# Lab notebook: a nanobody against Lumazine-binding protein

The target is Lumazine-binding protein from Helicobacter, possibly a single domain of it.

Target sequence: MSKCKNLKRRGFLKTSVKIAGVLAFGSTPNCFASYNKIKGEKMTKISEYEAIIQVIQTYLEGSNQGKSEIVKQAFAKDAIMQGTNKDGSLVSGSIENLYKVLDESGEAKDTKSRIDVLYVDESIASVRVIIENWHGLNFTDLHQLFKSNGKWKIVAKAYHTY

Starting nanobody, the binder, numbered sequentially along the chain: QVQLVESGGGLVQPGGSLRLSCAASGFTFLQPLQGWFRQDPGKEREFVAALDIADDSIAYADSVKGRFTISRDNAKNTLYLQMNNPKPEDTAVYYCARSFTSRDMRNKDEYKYWGQGTQVTVSS

Computed backbone of the complex, before any changes:
């Protein structure tokens, strides 16, 4: 570690966990900060969950504000969406359909949501989202996420409108 | 391109009946708040009837209650206004409207999408 100061690592470092008990604490204390795991090391399992939850939070925040430019940050460019309207009619196609309706729907106030990360393994994740009172409508979403170039994005959304 | 198109307007005699239709096209998502408004020249649009698909609630203006019925055909994505026993004061241009917002079904300012209107004339 050539530089102990100015470790402005974006979030946590990648992967390899340094065993704190094996890291004899006789090392200089000023360099222990560098053991926030650096560089190409794998993110911890908890950090992956936090990153995935943040992606979903971005989707929810943008959806509640009616701002597609926020929601786009959560989705892969080629993401797909399929689901139902409350009357049983289908919605299918590109995630661009979501962006159009968000730009037209305006702000949804007093929405409640719950995020359940169902599965995470390496570059894939599945998340269930429950949404209540988005413009008077309720939803259950299933989101499939994929990690590439160190970033999680939603690649498929399926949902049911209640 | 999203569109609401009213039809079924025209001349009707007092005591007769008329059914207005509002066909929706180009909408990817279903707007839960759907309603009918009417307007005389020189006046503001006034509420006639609305339904909210989210909770199945229906509201009518007092002046049409018991005579007009709002309904919807889900398969056709079409809203209806059945006008029974119309009166000369029901003469107006009728507009359908939709929105995601449902805070006040009777308030025209809650509605984001509007049709171009259909004239109903009840002869005196």
């Amino acid at each position: 570690m050539s530089k102990c100061k100015n470790l402005k690592r974006r979030g946590f470092l990648k992967t390899s966990v340094k065993i704190a008990g094996v890291l004899a604490f006789g090392s200089t204390p000023n360099c222990f900060a560098s053991y926030n795991k650096i560089k190409g090391e794998k993110m911890t399992k908890i950090s992956e969950y936090e990153a995935i939850i943040q992606v979903i939070q971005t989707y929810l925040e943008g959806s509640n504000q009616g701002k597609s430019e926020i929601v786009k940050q959560a989705f892969a460019k080629d993401a797909i969406m399929q689901g139902t309207n409350k009357d049983g009619s289908l919605v299918s196609g590109s995630i661009e359909n979501l962006y159009k309706v968000l730009d037209e729907s305006g702000e949804a106030k007093d929405t409640k949501s719950r995020i359940d990360v169902l599965y995470v393994d390496e570059s894939i994740a599945s998340v269930r989202v429950i949404i209540e009172n988005w413009h008077g409508l309720n939803f259950t979403d299933l989101h499939q996420l994929f990690k590439s170039n160190g970033k999680w994005k939603i690649v498929a959304k399926a949902y049911h409108t209640y | 391109q999203v569109q609401l198109v009213e039809s079924g307007g025209g001349l009707v005699q007092p005591g007769g009946s008329l059914r207005l239709s509002c066909a929706a096209s180009g909408f990817t998502f279903l707007q839960p708040l759907q309603g009918w408004f009417r307007q005389d020249p020189g006046k503001e649009r006034e509420f006639v009837a609305a339904l909210d698909i989210a909770d199945d609630s229906i509201a009518y203006a007092d002046s049409v209650k018991g005579r007009f019925t709002i309904s919807r055909d889900n398969a056709k994505n079409t809203l209806y206004l059945q006008m029974n026993n119309p009166k000369p004061e029901d003469t107006a241009v009728y507009y359908c409207a939709r929105s995601f917002t449902s805070r006040d079904m009777r308030n025209k300012d809650e509605y984001k999408y509007w049709g171009q209107g259909t004239q109903v004339t009840v002869s005196s």

Everything below, structures and outcomes alike, is a computational prediction of binding; nothing here was measured in an assay.

## Late CDR3, beside Glu104

The first candidate carried a single change, Tyr113 to Arg, late in the binder's CDR3. In the starting design, Tyr113 lay against the target's Glu104, a helix residue, and hydrogen-bonded to it.

Honestly, the Tyr113 to Arg mutant looks like an improvement in predicted binding. Arg113 stayed against Glu104 and formed a salt bridge with it. The likely reason is charge: a positive side chain suits an acidic partner better than a neutral tyrosine does. The binder's Thr28 lost its packing on the target's Asn97 in the same model, evidently without spoiling the result. Arg113 was carried forward, making this the best design so far.

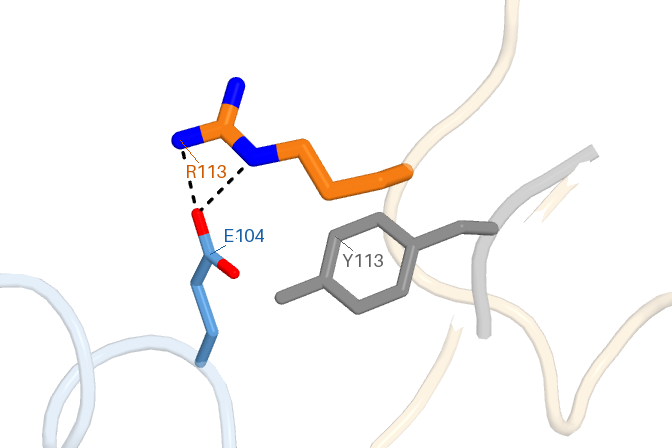
Close-up of Tyr113 to Arg beside the target's Glu104, with the old side chain in gray, the new one in orange and the target residue in blue. Each close-up shows one of several predicted models, with close polar atoms joined by dashes; only those that persist from model to model count as bonds in the text.

## Middle of CDR3, between the helix and His135

The next candidate changed Phe100 to Trp, in the middle of CDR3. Phe100 packed on the target's Val101 and Ser105, both on a helix, and on Trp134 and His135, where a strand runs into a loop.

Per the run, Phe100 to Trp appears to be neutral for predicted binding. Trp100 kept Val101, Ser105 and Trp134, added Glu104, and no longer packed on His135. Thr28 regained its packing on Asn97. Both side chains are large and aromatic, which may be why the exchange made little difference. The change was not kept, so Phe100 stayed.

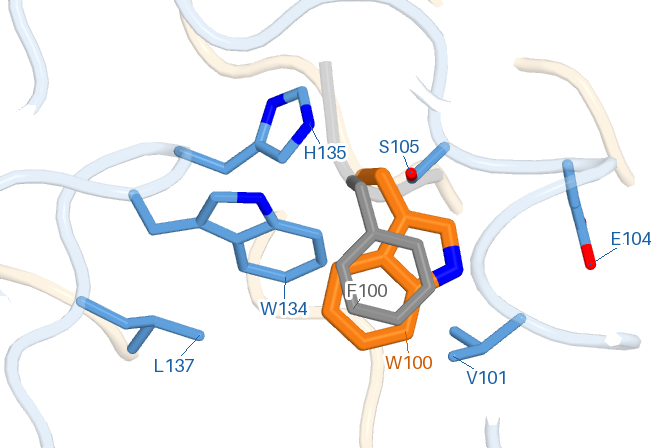
Close-up of Phe100 to Trp, with the target's Val101, Glu104, Ser105, Trp134, His135 and Leu137.

Another candidate combined Thr28 to Leu in CDR1 with Phe100 to Trp and Ser102 to Ile in CDR3. In the best design so far, Thr28 only grazed the target's Asn85 and Val91, Phe100 had the packing already described, and Ser102 had no lasting contact.

From what the model says, Thr28 to Leu with Phe100 to Trp and Ser102 to Ile likely has no effect on binding. This was despite a richer set of contacts. Leu28 packed on Val91 and Asn97, and its backbone hydrogen-bonded to Asn85. Trp100 packed on Val101, Glu104, Ser105, Trp134 and His135, while Ile102 brushed His135. The contacts alone don't explain why this brought no predicted gain. None of the three changes was carried forward.

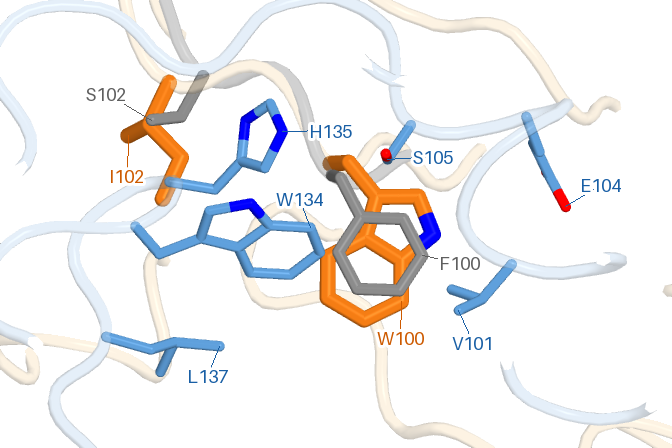
Close-up of Phe100 to Trp and Ser102 to Ile, with the target's Val101, Glu104, Ser105, Trp134, His135 and Leu137.

The following candidate kept only the CDR3 pair, Phe100 to Trp and Ser102 to Ile, and left Thr28 in place. The starting contacts were the same: Phe100 on Val101, Ser105, Trp134 and His135, and Ser102 on nothing steady.

Variant Phe100 to Trp with Ser102 to Ile on the binder; predicted affinity decreased relative to the best design so far. Trp100 packed on Val101, Glu104, Ser105 and Trp134, and Ile102 made only light contact with His135. In CDR2, Ile53 lost its backbone hydrogen bond to the target's Lys86, which may account for part of the drop. Set beside the previous candidate, this suggests that Leu28 was offsetting a cost of the CDR3 pair. Neither change was kept.

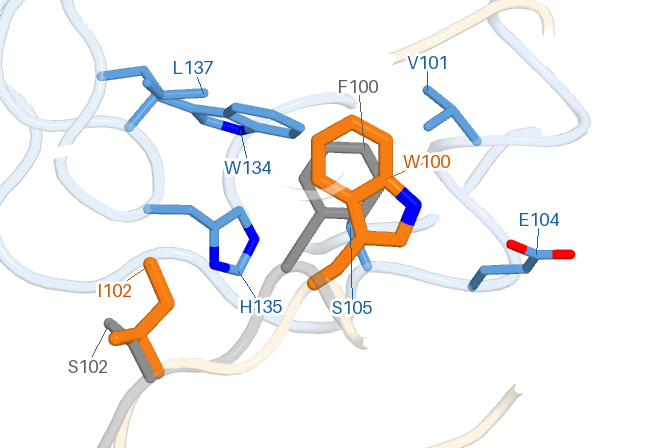
Close-up of Phe100 to Trp and Ser102 to Ile without a change at Thr28, with the target's Val101, Glu104, Ser105, Trp134, His135 and Leu137.

## CDR1, across the strands and helix

Attention then moved to CDR1 with Phe27 to Val, Phe29 to Leu and Leu30 to Ile. Phe27 packed on Asn97. Phe29 packed on Met81, Val101 and Tyr159, a mostly apolar patch spanning strands and helix. Leu30 packed on Asn85 and Asp87, with a backbone hydrogen bond to Asn85.

Entry type: variant. Change: Phe27 to Val, Phe29 to Leu, Leu30 to Ile. Predicted verdict: destabilizing for binding. Val27 had no lasting contact. Leu29 kept Val101 and reached Trp134 and Phe139, but left Met81 and Tyr159. Ile30 preserved every contact of Leu30, and Thr28 picked up packing on Val91, Asn97 and Val101. Losing two large aromatic side chains may have hurt, though the trio can't be separated. All three changes were dropped.

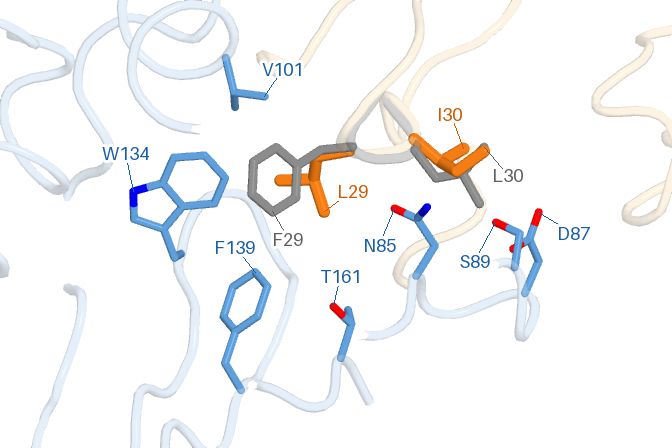
Close-up of Phe29 to Leu and Leu30 to Ile, with the target's Asn85, Asp87, Ser89, Val101, Trp134, Phe139 and Thr161.

The next candidate joined Thr28 to Leu in CDR1, Asp52 to Ser in CDR2 and Phe100 to Trp in CDR3. Thr28 was grazing Asn85 and Val91, Asp52 had no steady target contact, and Phe100 packed on Val101, Ser105, Trp134 and His135.

Honestly, the Thr28 to Leu, Asp52 to Ser and Phe100 to Trp mutant looks like an improvement in predicted binding. Leu28 packed on Val91 and Asn97 and gained a backbone hydrogen bond to Asn85. Trp100 packed on Val101, Glu104, Ser105 and Trp134. Leu28's larger apolar side chain may have helped, but the three changes arrived together, and Ser52 touched nothing steadily, so its part is unexplained. All three were carried forward alongside Arg113 as the best design so far.

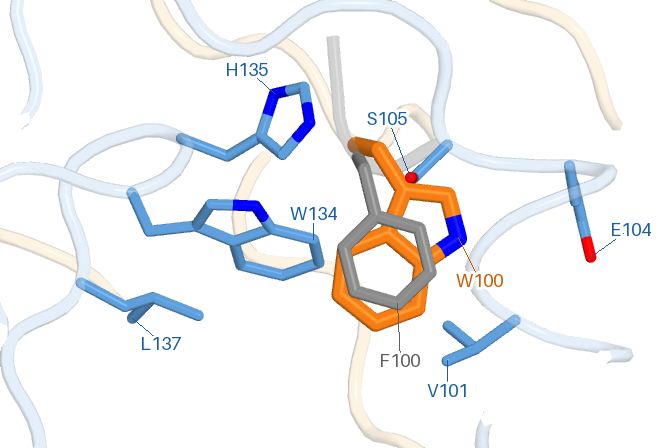
Close-up of Phe100 to Trp, with the target's Val101, Glu104, Ser105, Trp134, His135 and Leu137.

## Around the His135 to Leu137 stretch

Ser102 to Ile was now tried alone, on a binder that already had Leu28, Ser52 and Trp100. Ser102 still had no lasting contact with the target.

Per the run, Ser102 to Ile appears to be neutral for predicted binding. Ile102 lightly touched His135 and Gly136, and Trp100 gained a backbone hydrogen bond to His135. Such light contact may simply have been too little to matter. Ser102 was retained.

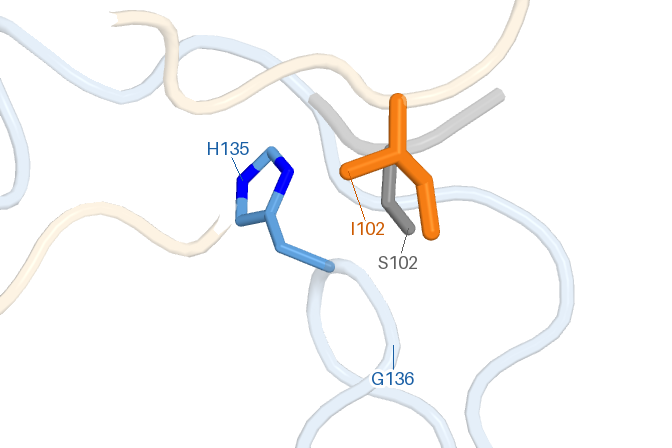
Close-up of Ser102 to Ile, with the target's His135 and Gly136.

Then came Pro32 to Tyr, in CDR1. Pro32 packed on the target's Leu137, a strand residue just past the His135 and Gly136 loop.

From what the model says, Pro32 to Tyr likely diminishes binding, and by a wide margin. Tyr32 had no dependable position in the model, so its contacts can't be read. A possible reason is size: tyrosine is much bulkier than the compact, apolar proline it replaced. Pro32 stayed.

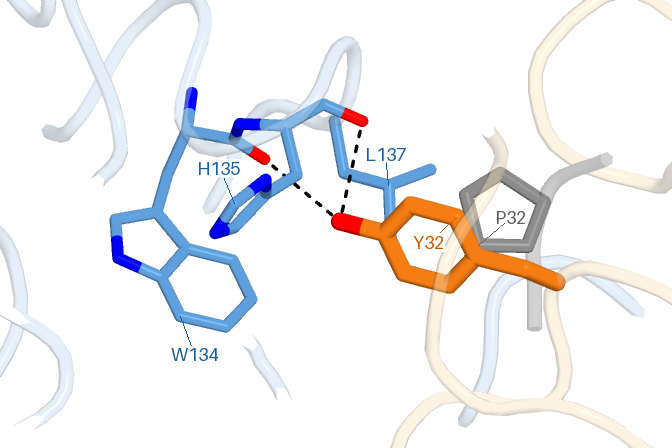
Close-up of Pro32 to Tyr, with the target's Trp134, His135 and Leu137.

## CDR2, beside Lys86 and Gly136

A CDR2 candidate paired Ala54 to Asn with Asp55 to His. Ala54 packed on Gly136 and made a backbone hydrogen bond to Lys86, which sits in a loop. Asp55 made only slight contact with Lys86.

Variant Ala54 to Asn with Asp55 to His on the binder; predicted affinity decreased sharply relative to the best design so far. Yet the modelled contacts had grown. Asn54 kept the backbone bond to Lys86, its side chain hydrogen-bonded to the backbone of His135 and Gly136, and it packed on Gly136 and Leu137. His55 packed on Gly136. These contacts don't explain the fall, and the two changes can't be told apart. Neither was kept.

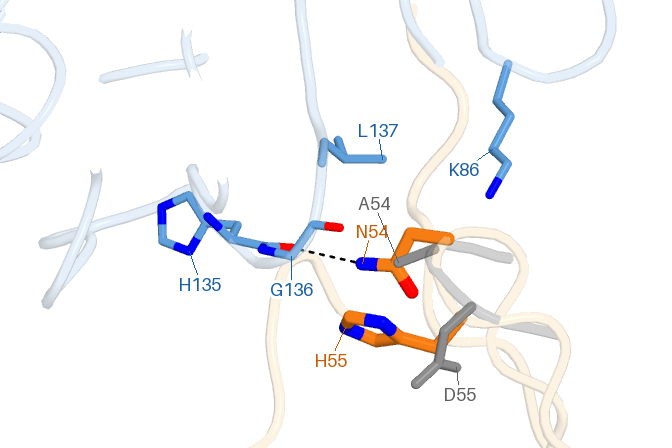
Close-up of Ala54 to Asn and Asp55 to His, with the target's Lys86, His135, Gly136 and Leu137.

## CDR1 and CDR3 on the shared surface

The next candidate combined Pro32 to Phe in CDR1 with Trp100 to Leu and Ser102 to Tyr in CDR3. Pro32 packed on Leu137, Trp100 covered Val101, Glu104, Ser105 and Trp134, and Ser102 had no steady partner.

Entry type: variant. Change: Pro32 to Phe, Trp100 to Leu, Ser102 to Tyr. Predicted verdict: strongly destabilizing for binding. None of the three new side chains settled into a reliable position. Leucine lacks the size and aromatic character of Trp100, which may have contributed, but the trio leaves the blame unassigned. All three were discarded.

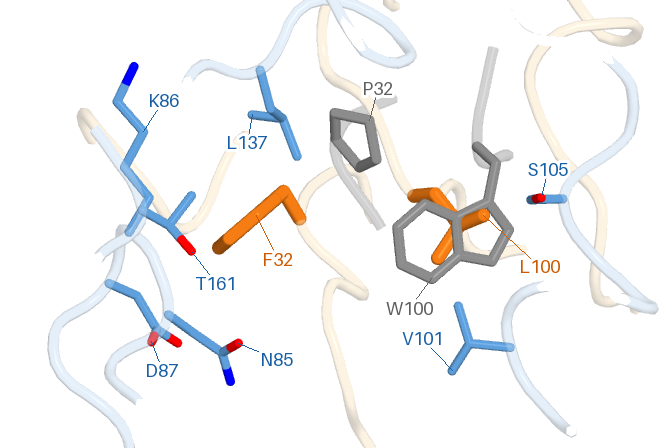
Close-up of Trp100 to Leu and Pro32 to Phe, with the target's Asn85, Lys86, Asp87, Val101, Ser105, Leu137 and Thr161.

Phe29 to Ile followed as a lone change in CDR1. In the best design so far, Phe29 packed on Met81, Val91, Asn97 and Val101, bridging strands and helix.

Honestly, the Phe29 to Ile mutant looks like a large step backward in predicted binding. Ile29 held on to Val91 and Val101 but lost Met81 and Asn97, and neighbouring Leu28 lost its packing on Val91. Isoleucine is smaller than phenylalanine and has no aromatic ring, so it probably covers this patch less well. Phe29 was retained.

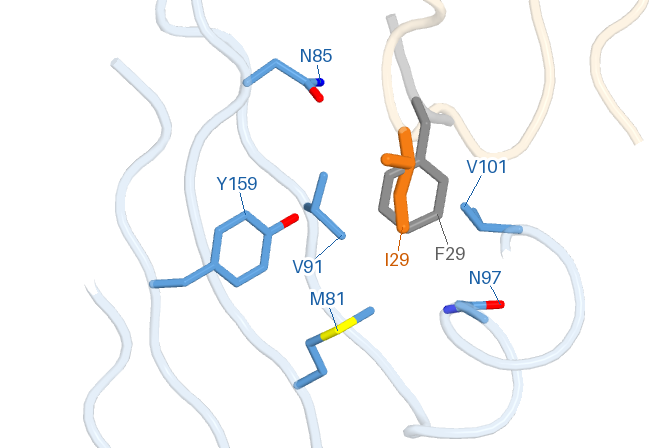
Close-up of Phe29 to Ile, with the target's Met81, Asn85, Val91, Asn97, Val101 and Tyr159.

## CDR2 again, at Ala54

Ala54 to Asp tested the same CDR2 position by itself. Ala54 packed on Gly136, and its backbone hydrogen-bonded to Lys86.

Per the run, Ala54 to Asp appears to compromise predicted binding severely. The model offered no trustworthy placement for Asp54. An acidic side chain near Lys86 might have seemed favorable, so charge alone doesn't account for the result; perhaps the spot tolerates little beyond a small, apolar side chain. Ala54 remained.

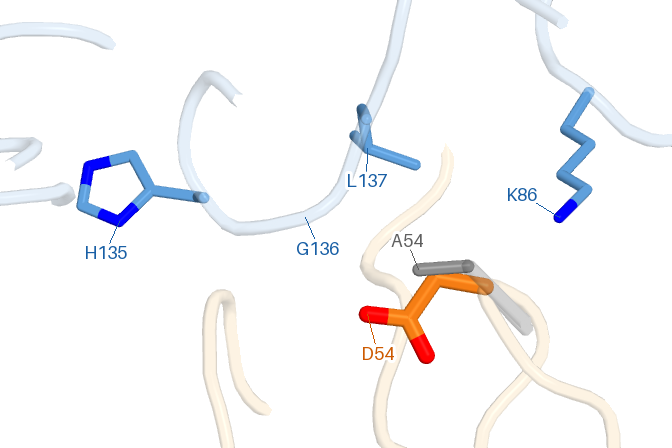
Close-up of Ala54 to Asp, with the target's Lys86, His135, Gly136 and Leu137.

## CDR1 and CDR3, position by position

A further candidate paired Leu28 to Val in CDR1 with Ser102 to Gly in CDR3. Leu28 packed on Val91 and Asn97 and hydrogen-bonded through its backbone to Asn85, while Ser102 had no steady contact.

From what the model says, Leu28 to Val with Ser102 to Gly likely diminishes binding by a large amount. Val28 kept the packing on Val91 and Asn97 but not the backbone bond to Asn85. Gly102 touched nothing steadily. The missing bond may be part of the cost, though the pair can't be separated. Leu28 and Ser102 both stayed.

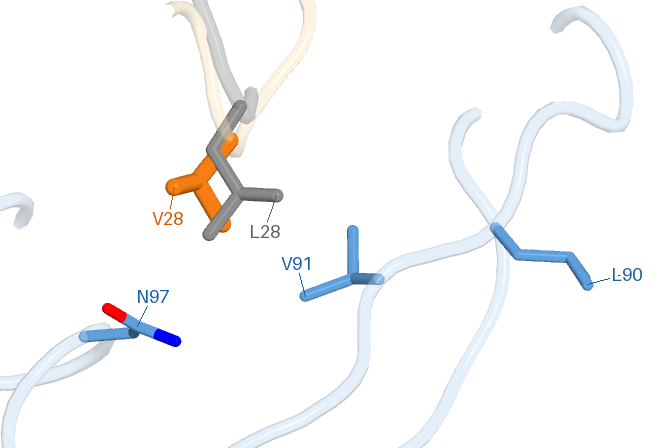
Close-up of Leu28 to Val, with the target's Leu90, Val91 and Asn97.

Next, Phe29 to Ser was combined with Ser102 to Tyr. Phe29 still packed on Met81, Val91, Asn97 and Val101, and Ser102 still lacked a lasting partner.

Variant Phe29 to Ser with Ser102 to Tyr on the binder; predicted affinity decreased greatly relative to the best design so far. Neither new side chain had a clear position. Serine is small and polar, a probable mismatch for the apolar surface beneath Phe29, but the effect of Tyr102 wasn't isolated. Both changes were rejected.

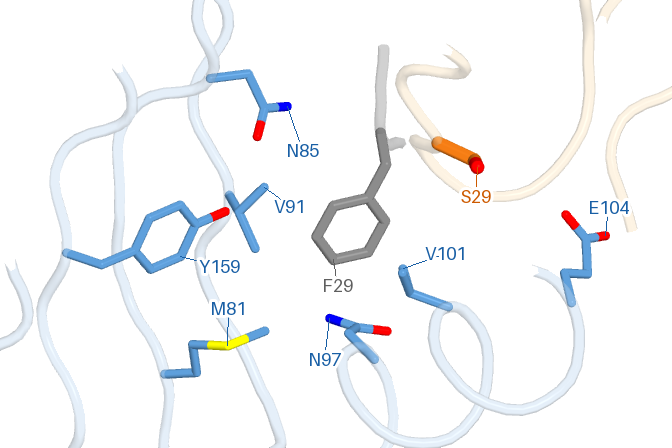
Close-up of Phe29 to Ser, with the target's Met81, Asn85, Val91, Asn97, Val101, Glu104 and Tyr159.

The following candidate changed two neighbours in CDR3, Thr101 to Asn and Ser102 to Ile. Thr101 made faint contact with His135, and Ser102 made none that lasted.

Entry type: variant. Change: Thr101 to Asn, Ser102 to Ile. Predicted verdict: stabilizing for binding. Asn101 had no steady target contact, but Ile102 now packed on His135. Trp100 also packed there and gained a backbone hydrogen bond to the same residue. Fuller coverage of His135 may explain the gain. Since Ile102 alone had made no clear difference, the benefit seems to depend on Asn101 or on the pairing. Both changes were carried forward, giving a new best design so far.

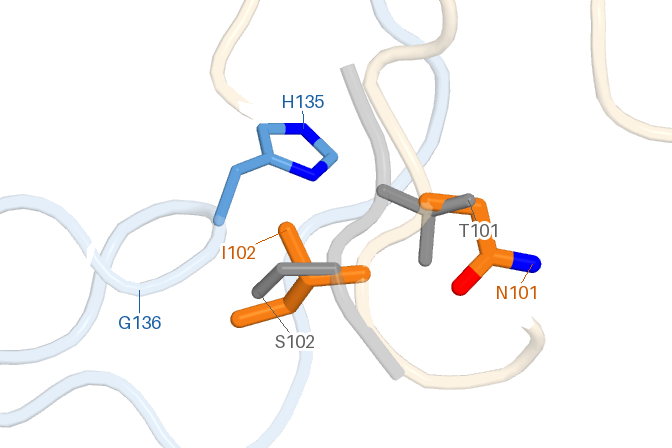
Close-up of Ser102 to Ile and Thr101 to Asn, with the target's His135 and Gly136.

Another candidate spread its changes over all three loops: Gln31 to Tyr, Ile53 to Val and Ile102 to Val. Gln31 grazed Glu104, Ile53 made a backbone hydrogen bond to Lys86, and Ile102 packed on His135.

Honestly, the Gln31 to Tyr, Ile53 to Val and Ile102 to Val mutant looks like a wash in predicted binding. Tyr31 hydrogen-bonded to Glu104 and packed on it, as did the binder's Lys112 by packing alone. Against that, Val53 lost the backbone bond to Lys86, and the smaller Val102 touched His135 and Gly136 only lightly. Gains and losses may have cancelled. None of the changes was kept.

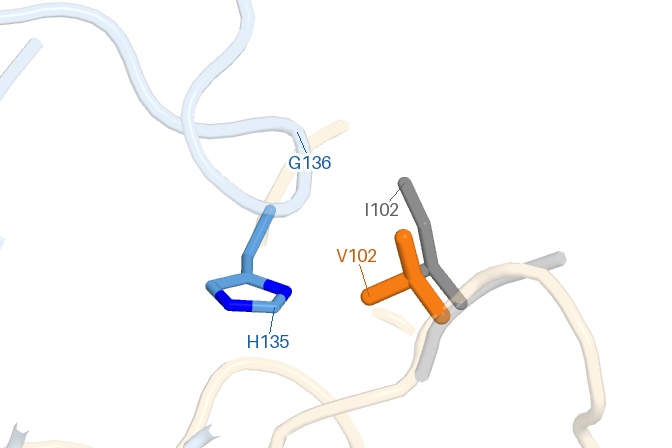
Close-up of Ile102 to Val, with the target's His135 and Gly136.

The last candidate changed three CDR1 residues: Leu28 to Phe, Phe29 to Tyr and Pro32 to Ala. Leu28 packed on Val91 and Asn97 with its backbone bond to Asn85, Phe29 packed on Met81, Val91, Asn97 and Val101, and Pro32 packed on Leu137.

Per the run, Leu28 to Phe with Phe29 to Tyr and Pro32 to Ala appears to compromise predicted binding heavily. None of the replacements had a well-defined position. Alanine offers less apolar surface than proline for Leu137, one possible factor, but the three effects can't be untangled. The CDR1 residues stayed as they were.

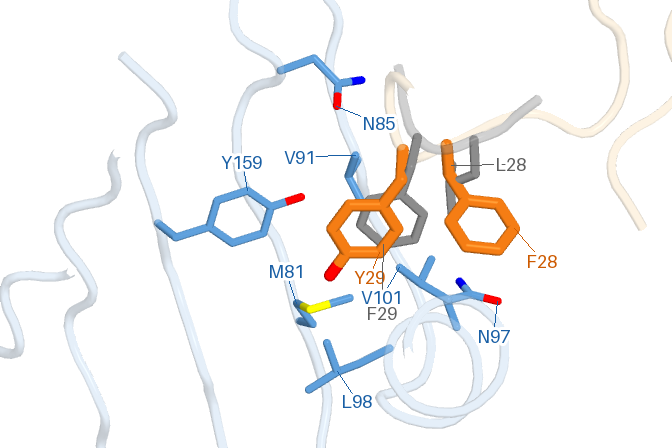
Close-up of Phe29 to Tyr and Leu28 to Phe, with the target's Met81, Asn85, Val91, Asn97, Leu98, Val101 and Tyr159.

## The best design overall

The overall best was the candidate with Asn101 and Ile102. It also carried Leu28, Ser52, Trp100 and Arg113, and was predicted to bind far better than the starting design, with moderate confidence in its modelled interface.

Final nanobody sequence: QVQLVESGGGLVQPGGSLRLSCAASGFLFLQPLQGWFRQDPGKEREFVAALSIADDSIAYADSVKGRFTISRDNAKNTLYLQMNNPKPEDTAVYYCARSWNIRDMRNKDEYKRWGQGTQVTVSS

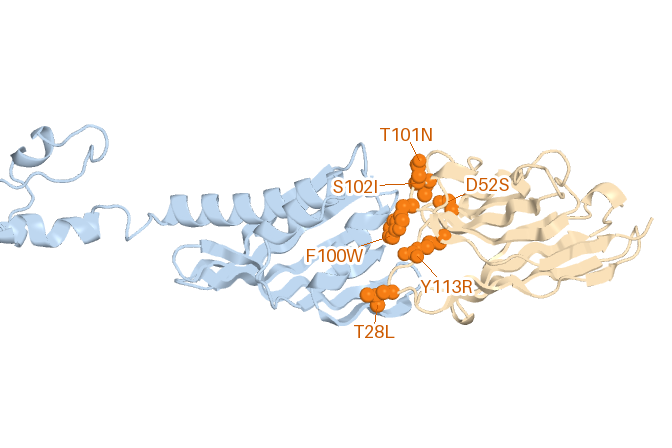
The whole final complex, with the target in pale blue, the binder in pale orange and the side chains that differ from the start as orange spheres.

## What this target wants from a binder

The predictions favor an apolar CDR1 centred on Phe29, which covers Met81, Val91, Asn97 and Val101. Every replacement there ranked lower, and isoleucine did so on its own. Leucine is favored at position 28, where it joins Val91 and Asn97 and bonds through its backbone to Asn85, though its benefit was never isolated. Pro32 is best left against Leu137: tyrosine alone was strongly disfavored, while phenylalanine and alanine failed only in combinations.

In CDR2, the predictions favor small, apolar Ala54 beside Lys86 and Gly136. Aspartate alone was strongly disfavored, and asparagine fared badly alongside His55, even with added hydrogen bonds. More contacts did not guarantee a better predicted binder.

In CDR3, position 100 calls for a large aromatic side chain against Val101, Ser105 and Trp134; phenylalanine and tryptophan ranked alike when swapped directly. Ile102 is favored next to Asn101, where it packs on His135, but not clearly by itself. At position 113, a positive charge facing Glu104 is the clearest single gain.

Arg72, which forms a salt bridge with Asp87, and Asn74, which packs on it, were never varied, so their importance remains untested. What the predictions advise against is shrinking Phe29, enlarging Pro32, or placing an acidic side chain at Ala54.